The target is the type III secretion protein SctL from Bacillota, possibly a single domain of it: MPSLYKHVAVDTASKVNIPIAEVKTAPLQLNPGDDVLEMALQIRAEALFQEKWEAAQLELAMERGRLLAEVDAERERVRAVAEREGFEAGASRAQAEAQALMLQVQESYAVLEADRVRFIEGSRQQIVDLVVTTAEHFMHEQMQRVPELLLNMVARAIQELVSRRKVCIFVNPNRVETVSAYSYLLPGTADGNEVLIRPDPSLDLESFRVEDDSGAIVASLTEHMKIMRQVQADD

The starting binder is a nanobody, numbered sequentially along its chain: QVQLQESGGGLVQAGGSLRLSCAASGSITRFNPMGWYRQAPGKQREFVAISLLSLTKYAGSVKGRFTISRDNAKNTVYLQMNSLEPEDTAVYYCNVQKGLLGYWGQGTQVTVSA

Here is the predicted structure of the unmutated complex.
């Protein structure tokens, strides 16, 4: 029991000089026993120094181990947070860029669709205008060359009338003479039906209007195309 | 042979409504345009409305007030005239186009009093 407290007296001093001679001789008057006591005290002091030194080294090792564990734990926490925040920021930025790109694509598609519609509608109108113009020129030339064509068309229109008792035929003033000269070929003239031929300056050379009590029949490419264009007109 | 019979004209006060009908007899299909034109006293005949297939078109002066409709099973075209004004007073003519031939009815009088 008492010896255990001896190492405590030198716990921290592994490099301390030990003044053994002064401690052990209340009367140290050059006695041969003084050398033995000094040696014993030195051995004990060295033992206590070694014990204290080893305890200090163990404590430092434990403290170093604890601090290293704390550093490693903190490093992992910082790494995990940084990885998560980096991933979330990258994902958010990629989402925003994808949305912006998708809006650009949608806008470009809307522009292309509008251009396509305008091109198709414009091309359709040009084709219609060419067909109408060509048909008008062809009909005009045929009517100049074959006057009987007008009469045949008038005759067919008269056959479409419900009541043929009073028939009025309107033609261009320049066609009145021609139609009148051949009026005996028209349906119903031999039967005593009333057939009148009158000028209408609003009709072109290849056009006519036939009227009776119930209504009228108009043969005019120009009028027909005007009506068809009203169906096609943009609002 | 195609006959047109217009009906439904008459006298109405301003702001009133009328419905005109035009029945076409004969071989008329949904591919033959049918429409309405009008002629006021002292004026030239003007376009009112036309129907072809699912398409309808109107003169600017009647848009939103007049509605053209068509019953292809009866070969009949209708003109619903709402919010009538004295300026709408005219003889209303029905027209059908079949090939190059335009068929016109006798017309029906519409009079809108102030």
């Amino acid at each position: 029991m008492p010896s255990l407290y001896k190492h405590v007296a030198v716990d921290t001093a592994s490099k301390v000089n030990i003044p053994i001679a002064e401690v052990k001789t209340a009367p140290l008057q050059l006695n041969p026993g003084d050398d033995v006591l000094e040696m014993a005290l030195q051995i004990r002091a060295e033992a206590l120094f070694q014990e204290k030194w080893e305890a200090a080294q163990l404590e430092l090792a434990m403290e170093r181990g604890r601090l290293l564990a704390e550093v490693d734990a903190e490093r992992e926490r910082v790494r995990a947070v940084a990885e998560r925040e980096g991933f979330e920021a990258g994902a958010s930025r990629a989402q925003a860029e994808a949305q912006a790109l998708m809006l650009q694509v949608q806008e470009s598609y809307a522009v292309l669709e509008a251009d396509r519609v305008r091109f198709i509608e414009g091309s359709r109108q040009q084709i219609v205008d060419l067909v109408v113009t060509t048909a008008e020129h062809f009909m005009h030339e045929q009517m100049q060359r074959v006057p009987e064509l007008l009469l045949n068309m008038v005759a067919r229109a008269i056959q479409e009338l419900v009541s043929r008792r009073k028939v009025c035929i309107f033609v261009n003033p320049n066609r009145v003479e021609t139609v009148s000269a051949y009026s005996y070929l028209l349906p119903g003239t031999a039967d005593g039906n009333e057939v009148l031929i009158r000028p209408d300056p609003s009709l072109d050379l290849e056009s006519f209007r036939v009227e009776d009590d119930s209504g009228a029949i108009v043969a005019s490419l120009t009028e027909h195309m005007k009506i068809m264009r009203q169906v096609q007109a943009d609002d | 042979q195609v006959q047109l019979q217009e009906s439904g004209g008459g006298l109405v006060q301003a702001g009133g409504s009328l419905r005109l009908s035009c029945a076409a007899s004969g071989s008329i299909t949904r591919f033959n345009p049918m429409g309405w034109y009008r002629q006021a006293p002292g004026k030239q005949r003007e376009f009112v409305a036309i129907s072809l297939l699912s398409l309808t078109k109107y003169a600017g002066s009647v848009k939103g007030r007049f509605t053209i409709s068509r019953d292809n099973a009866k070969n009949t075209v209708y003109l619903q005239m709402n919010s009538l004004e004295p300026e709408d007073t005219a003889v209303y003519y029905c027209n059908v186009q079949k090939g190059l031939l335009g068929y016109w009815g006798q017309g029906t009088q519409v009079t809108v009093s102030a």

At the site, the binder's CDR3 and nearby framework run along a target strand around I217 and V218, while CDR2 meets a target helix near V231. All structures and binding verdicts here come from computation, not experiment. Each step modifies the incumbent, the best design so far, and replacements always refer to the binder.

## Step 1

Q: L52 rests on target V231, Q97 hydrogen-bonds to target H224 and touches I227, and Y103 lies against target I217. What does L52→I/Q97→L/Y103→H do?

A: Predicted binding is much weaker. No reliable pose emerges, so the replacement responsible cannot be identified.

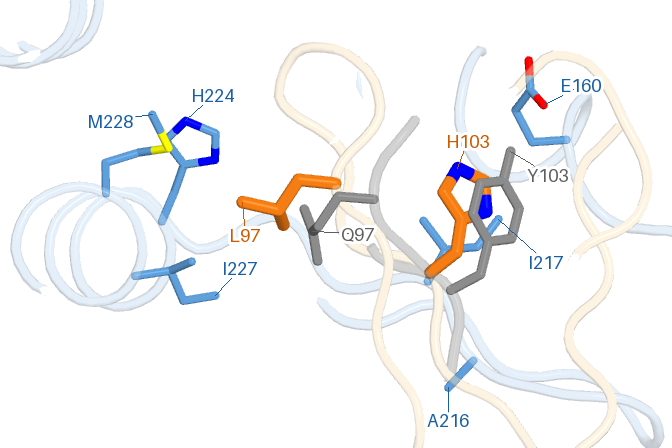
Y103→H and Q97→L near target I217, H224 and I227, with old side chains gray, new ones orange and target residues blue. Throughout, dashed lines are the polar contacts of just the one model drawn; the text counts only contacts that most of the models share.

## Step 2

Q: G102 in CDR3 shares a backbone hydrogen bond with target V218. How does G102→I fare?

A: It is predicted to bind far worse, with no trustworthy pose. A branched side chain may crowd the strand pairing or disfavor a backbone shape that glycine allows.

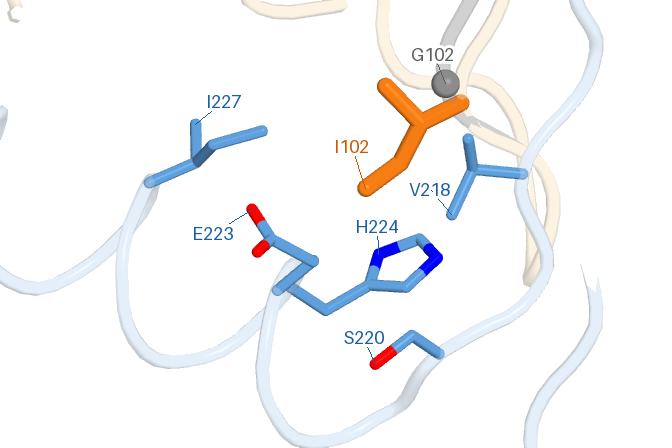
G102→I with target V218, E223 and H224.

## Step 3

Q: K57 contacts target V231 and the A233 backbone and forms a salt bridge with D235. L100 touches target H224, and L101 target I217 and A219. What follows from K57→R/L100→R/L101→F?

A: The combination is predicted to impair binding. Its placement is uncertain, so contacts offer no explanation.

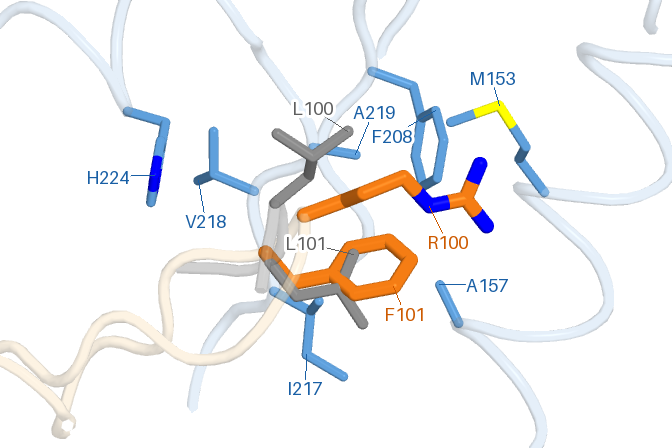
L100→R and L101→F, overlaid on the incumbent's pose, with target M153, I217, A219 and H224.

## Step 4

Q: I50 in CDR2 sits against target V231, and Q97 meets target H224 and I227. What about I50→L/Q97→N?

A: Predicted binding is far weaker, and the binder finds no convincing position. The shorter asparagine might fail to reach target H224, but either replacement could be responsible.

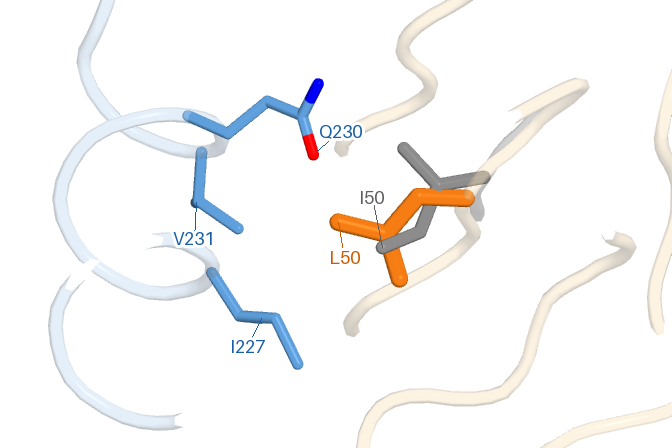
I50→L with target I227, Q230 and V231.

## Step 5

Q: What does I50→L do alone at that contact with target V231?

A: It too is predicted to bind much worse, without a dependable pose, so it could account for step 4 by itself. Leucine matches isoleucine in size but branches farther from the backbone, suggesting that shape matters here.

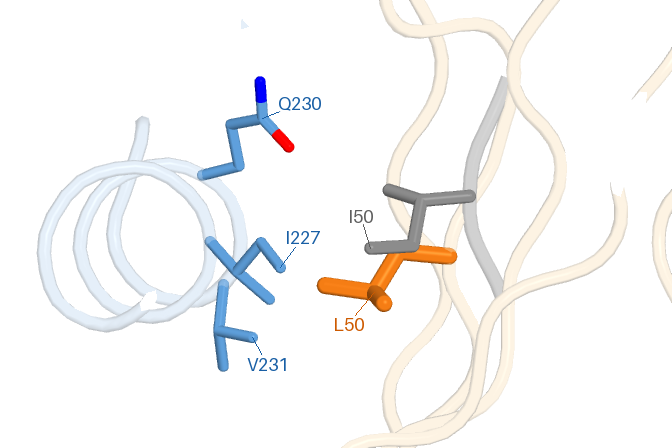
I50→L beside target Q230 and V231.

## Step 6

Q: K57 reaches target V231, A233 and D235, G99's backbone bonds to target H224, and L101 touches target I217 and A219. How does K57→L/G99→L/L101→V compare?

A: The trio is predicted to impair binding severely. No credible pose shows which change matters.

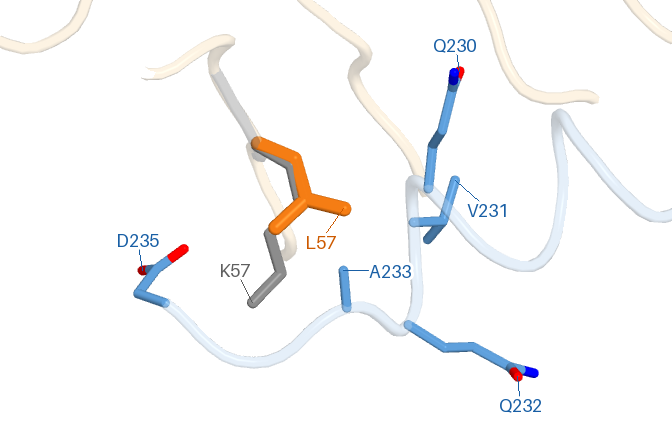
K57→L, overlaid on the incumbent's pose, with target V231, A233 and D235.

## Step 7

Q: I50 contacts target V231, and Y103 target I217. What happens with I50→L/Y103→W?

A: Predicted binding is much weaker, and the pose is unresolved. I50→L does this alone, so we learn only that tryptophan does not rescue it.

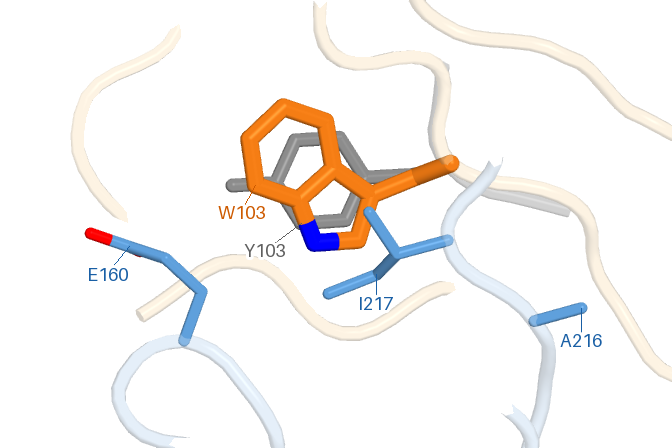
Y103→W with target E160, A216 and I217.

## Step 8

Q: L52 touches target V231, L101 meets target I217 and A219, and G102 pairs with target V218. What comes of L52→A/L101→Y/G102→Y?

A: This variant is predicted to bind far worse and has no reliable pose. Losing G102 is a plausible cause given step 2, though it is not isolated here.

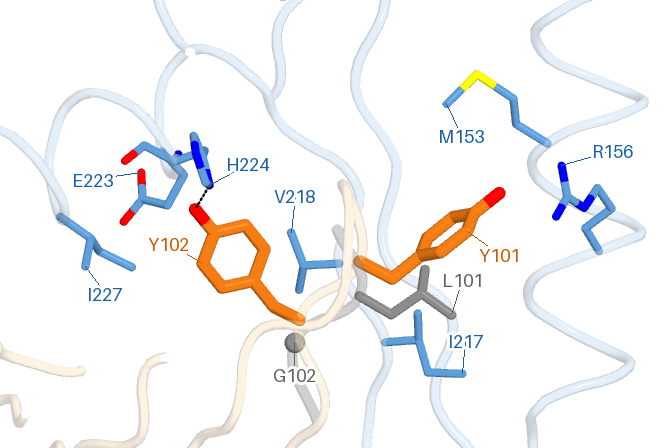
L101→Y and G102→Y with target M153, I217 and V218.

## Step 9

Q: L52 lies on target V231, and L100 on target H224. What does L52→Y/L100→Y do?

A: Predicted binding is stronger, and this becomes the incumbent. Y52 touches target M228 as well as V231. Y100 nestles against target M153, A219, S220 and L221 and forms a backbone hydrogen bond with S220. The rings probably cover more nonpolar surface, outweighing lost hydrogen bonds from binder Q1 and Y37, but neither tyrosine is tested alone.

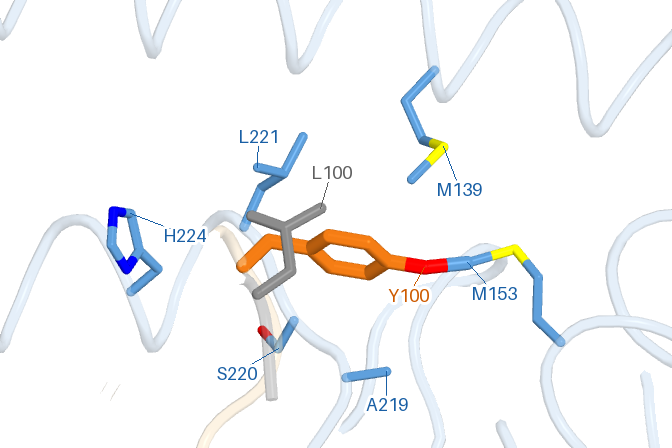
L100→Y with target M153, A219, S220, L221 and H224.

## Step 10

Q: In the incumbent, L55 rests on target V231, while Q97 bonds to target H224 and touches I227. How does L55→H/Q97→L fare?

A: The pair is predicted to impair binding. H55 only grazes target V231, and L97 keeps both target neighbors but cannot make the hydrogen bond. These losses may outweigh a restored bond from binder Q1 to target E160 and a new contact between binder L101 and target A157.

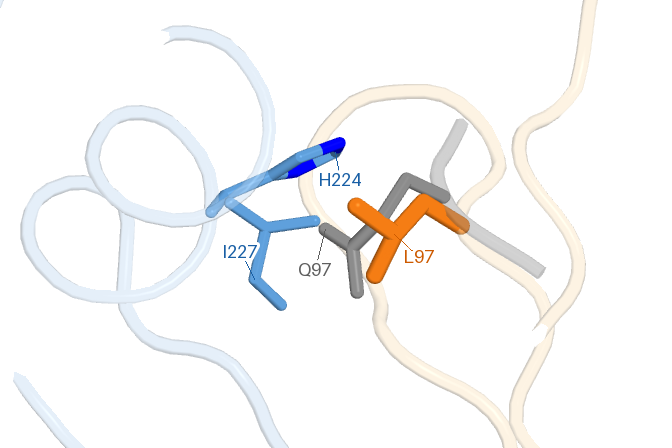
Q97→L with target H224 and I227.

## Step 11

Q: G102 still pairs with the backbone of target V218. What about G102→P?

A: Predicted binding is far weaker, with no settled pose. Proline restricts the backbone and lacks an amide hydrogen. Together with isoleucine and tyrosine, it suggests that this position needs glycine's small size or flexibility.

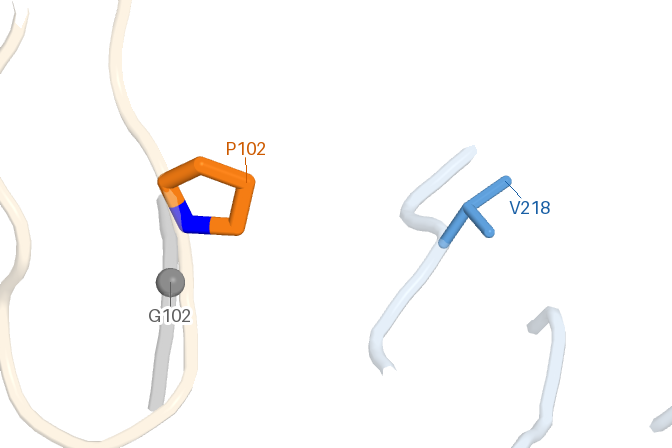
G102→P with target V218.

## Step 12

Q: I50 now touches target Q230 and V231, while Y103 bonds to target E160 and lies on I217. What follows from I50→F/Y103→S?

A: The design is predicted to bind much worse and cannot be placed reliably. Phenylalanine may misfit a spot that already disfavors leucine, and serine gives up a ring, but their effects cannot be separated.

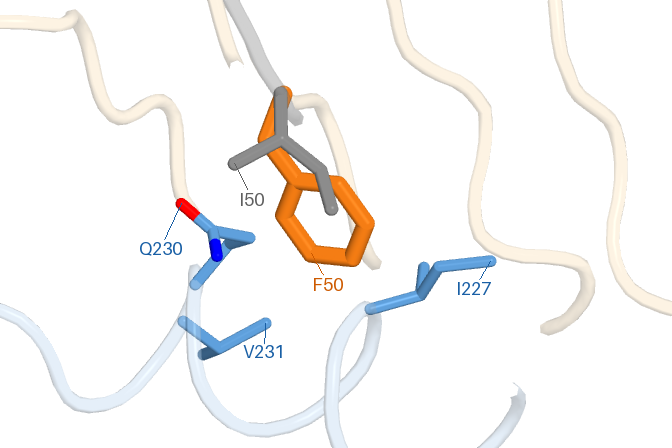
I50→F with target I227, Q230 and V231.

## Step 13

Q: In the incumbent, K57 touches target V231 and bonds to the A233 backbone. What does K57→S do?

A: It is predicted to improve binding and is carried forward. S57 keeps both contacts and adds a hydrogen bond to the backbone of target Q230, although binder Q106 loses its bond to target D213. A short hydroxyl side chain probably suits these nearby backbone groups, and the lysine's original salt bridge is already absent.

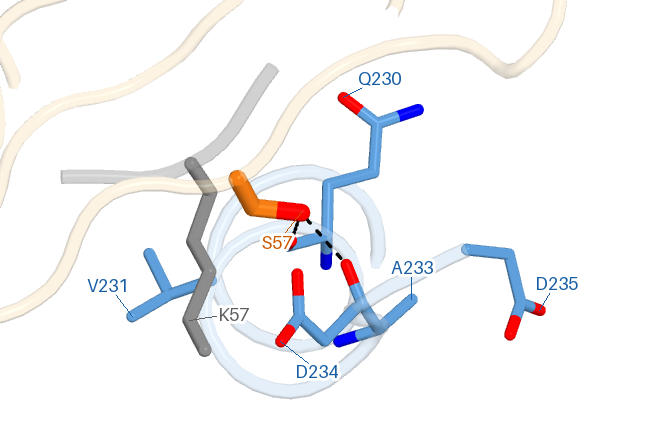
K57→S with target Q230, V231 and A233.

## Step 14

Q: L55 contacts target V231, Y58 skims target D235, and L101 touches target A219. How does L55→V/Y58→F/L101→F compare?

A: Predicted binding is stronger, and all three are kept. V55 and F58 only brush target V231 and D234, respectively, whereas F101 spreads across target M153, R156, A157, E160, I217 and A219. Binder Q106 regains its bond to target D213, while binder G99 and Y100 lose contacts with target H224.

F101 likely contributes most by bridging helix and strand, though it is not isolated. It also appears in step 3, so its partners or the surrounding sequence seem to matter.

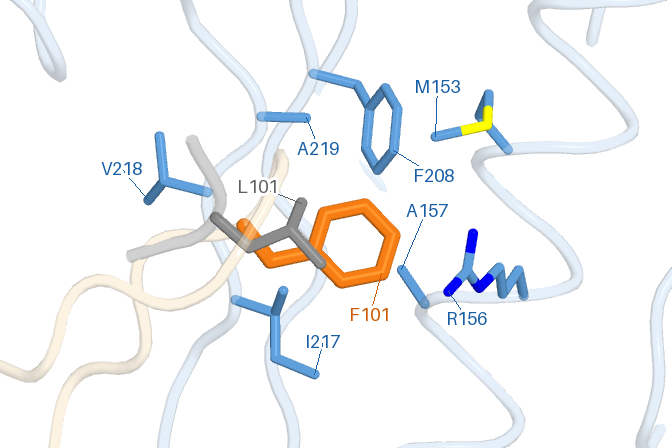
L101→F with target M153, R156, A157, I217 and A219.

## The resulting design

The best design carries L52→Y/L55→V/K57→S/Y58→F/L100→Y/L101→F: QVQLQESGGGLVQAGGSLRLSCAASGSITRFNPMGWYRQAPGKQREFVAISYLSVTSFAGSVKGRFTISRDNAKNTVYLQMNSLEPEDTAVYYCNVQKGYFGYWGQGTQVTVSA

It is predicted to bind far better than the start, with moderate confidence in the modelled interface.

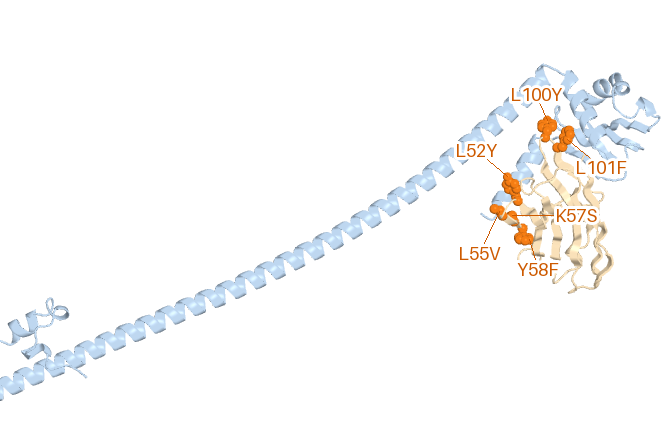
The final complex, with the target pale blue, the binder pale orange and changed side chains as orange spheres.

## What this target wants

The predictions favor aromatic rings at binder positions 100 and 101, where Y100 ends up against target M139, M143, M153 and A219, and F101 spans helix and strand. Beside them, binder G102 and W104 pair with the backbone of target V218 and A216, and Y103 covers target I217.

Along the target helix from H224 to V231, they favor a binder with isoleucine at 50, a small hydrogen-bonding serine at 57 and, less certainly, tyrosine at 52 and glutamine at 97.

They argue most clearly against replacing binder G102 or swapping I50 for leucine. Changes at 97 and 103 also accompany weaker predicted binding, but only ever appear alongside other replacements.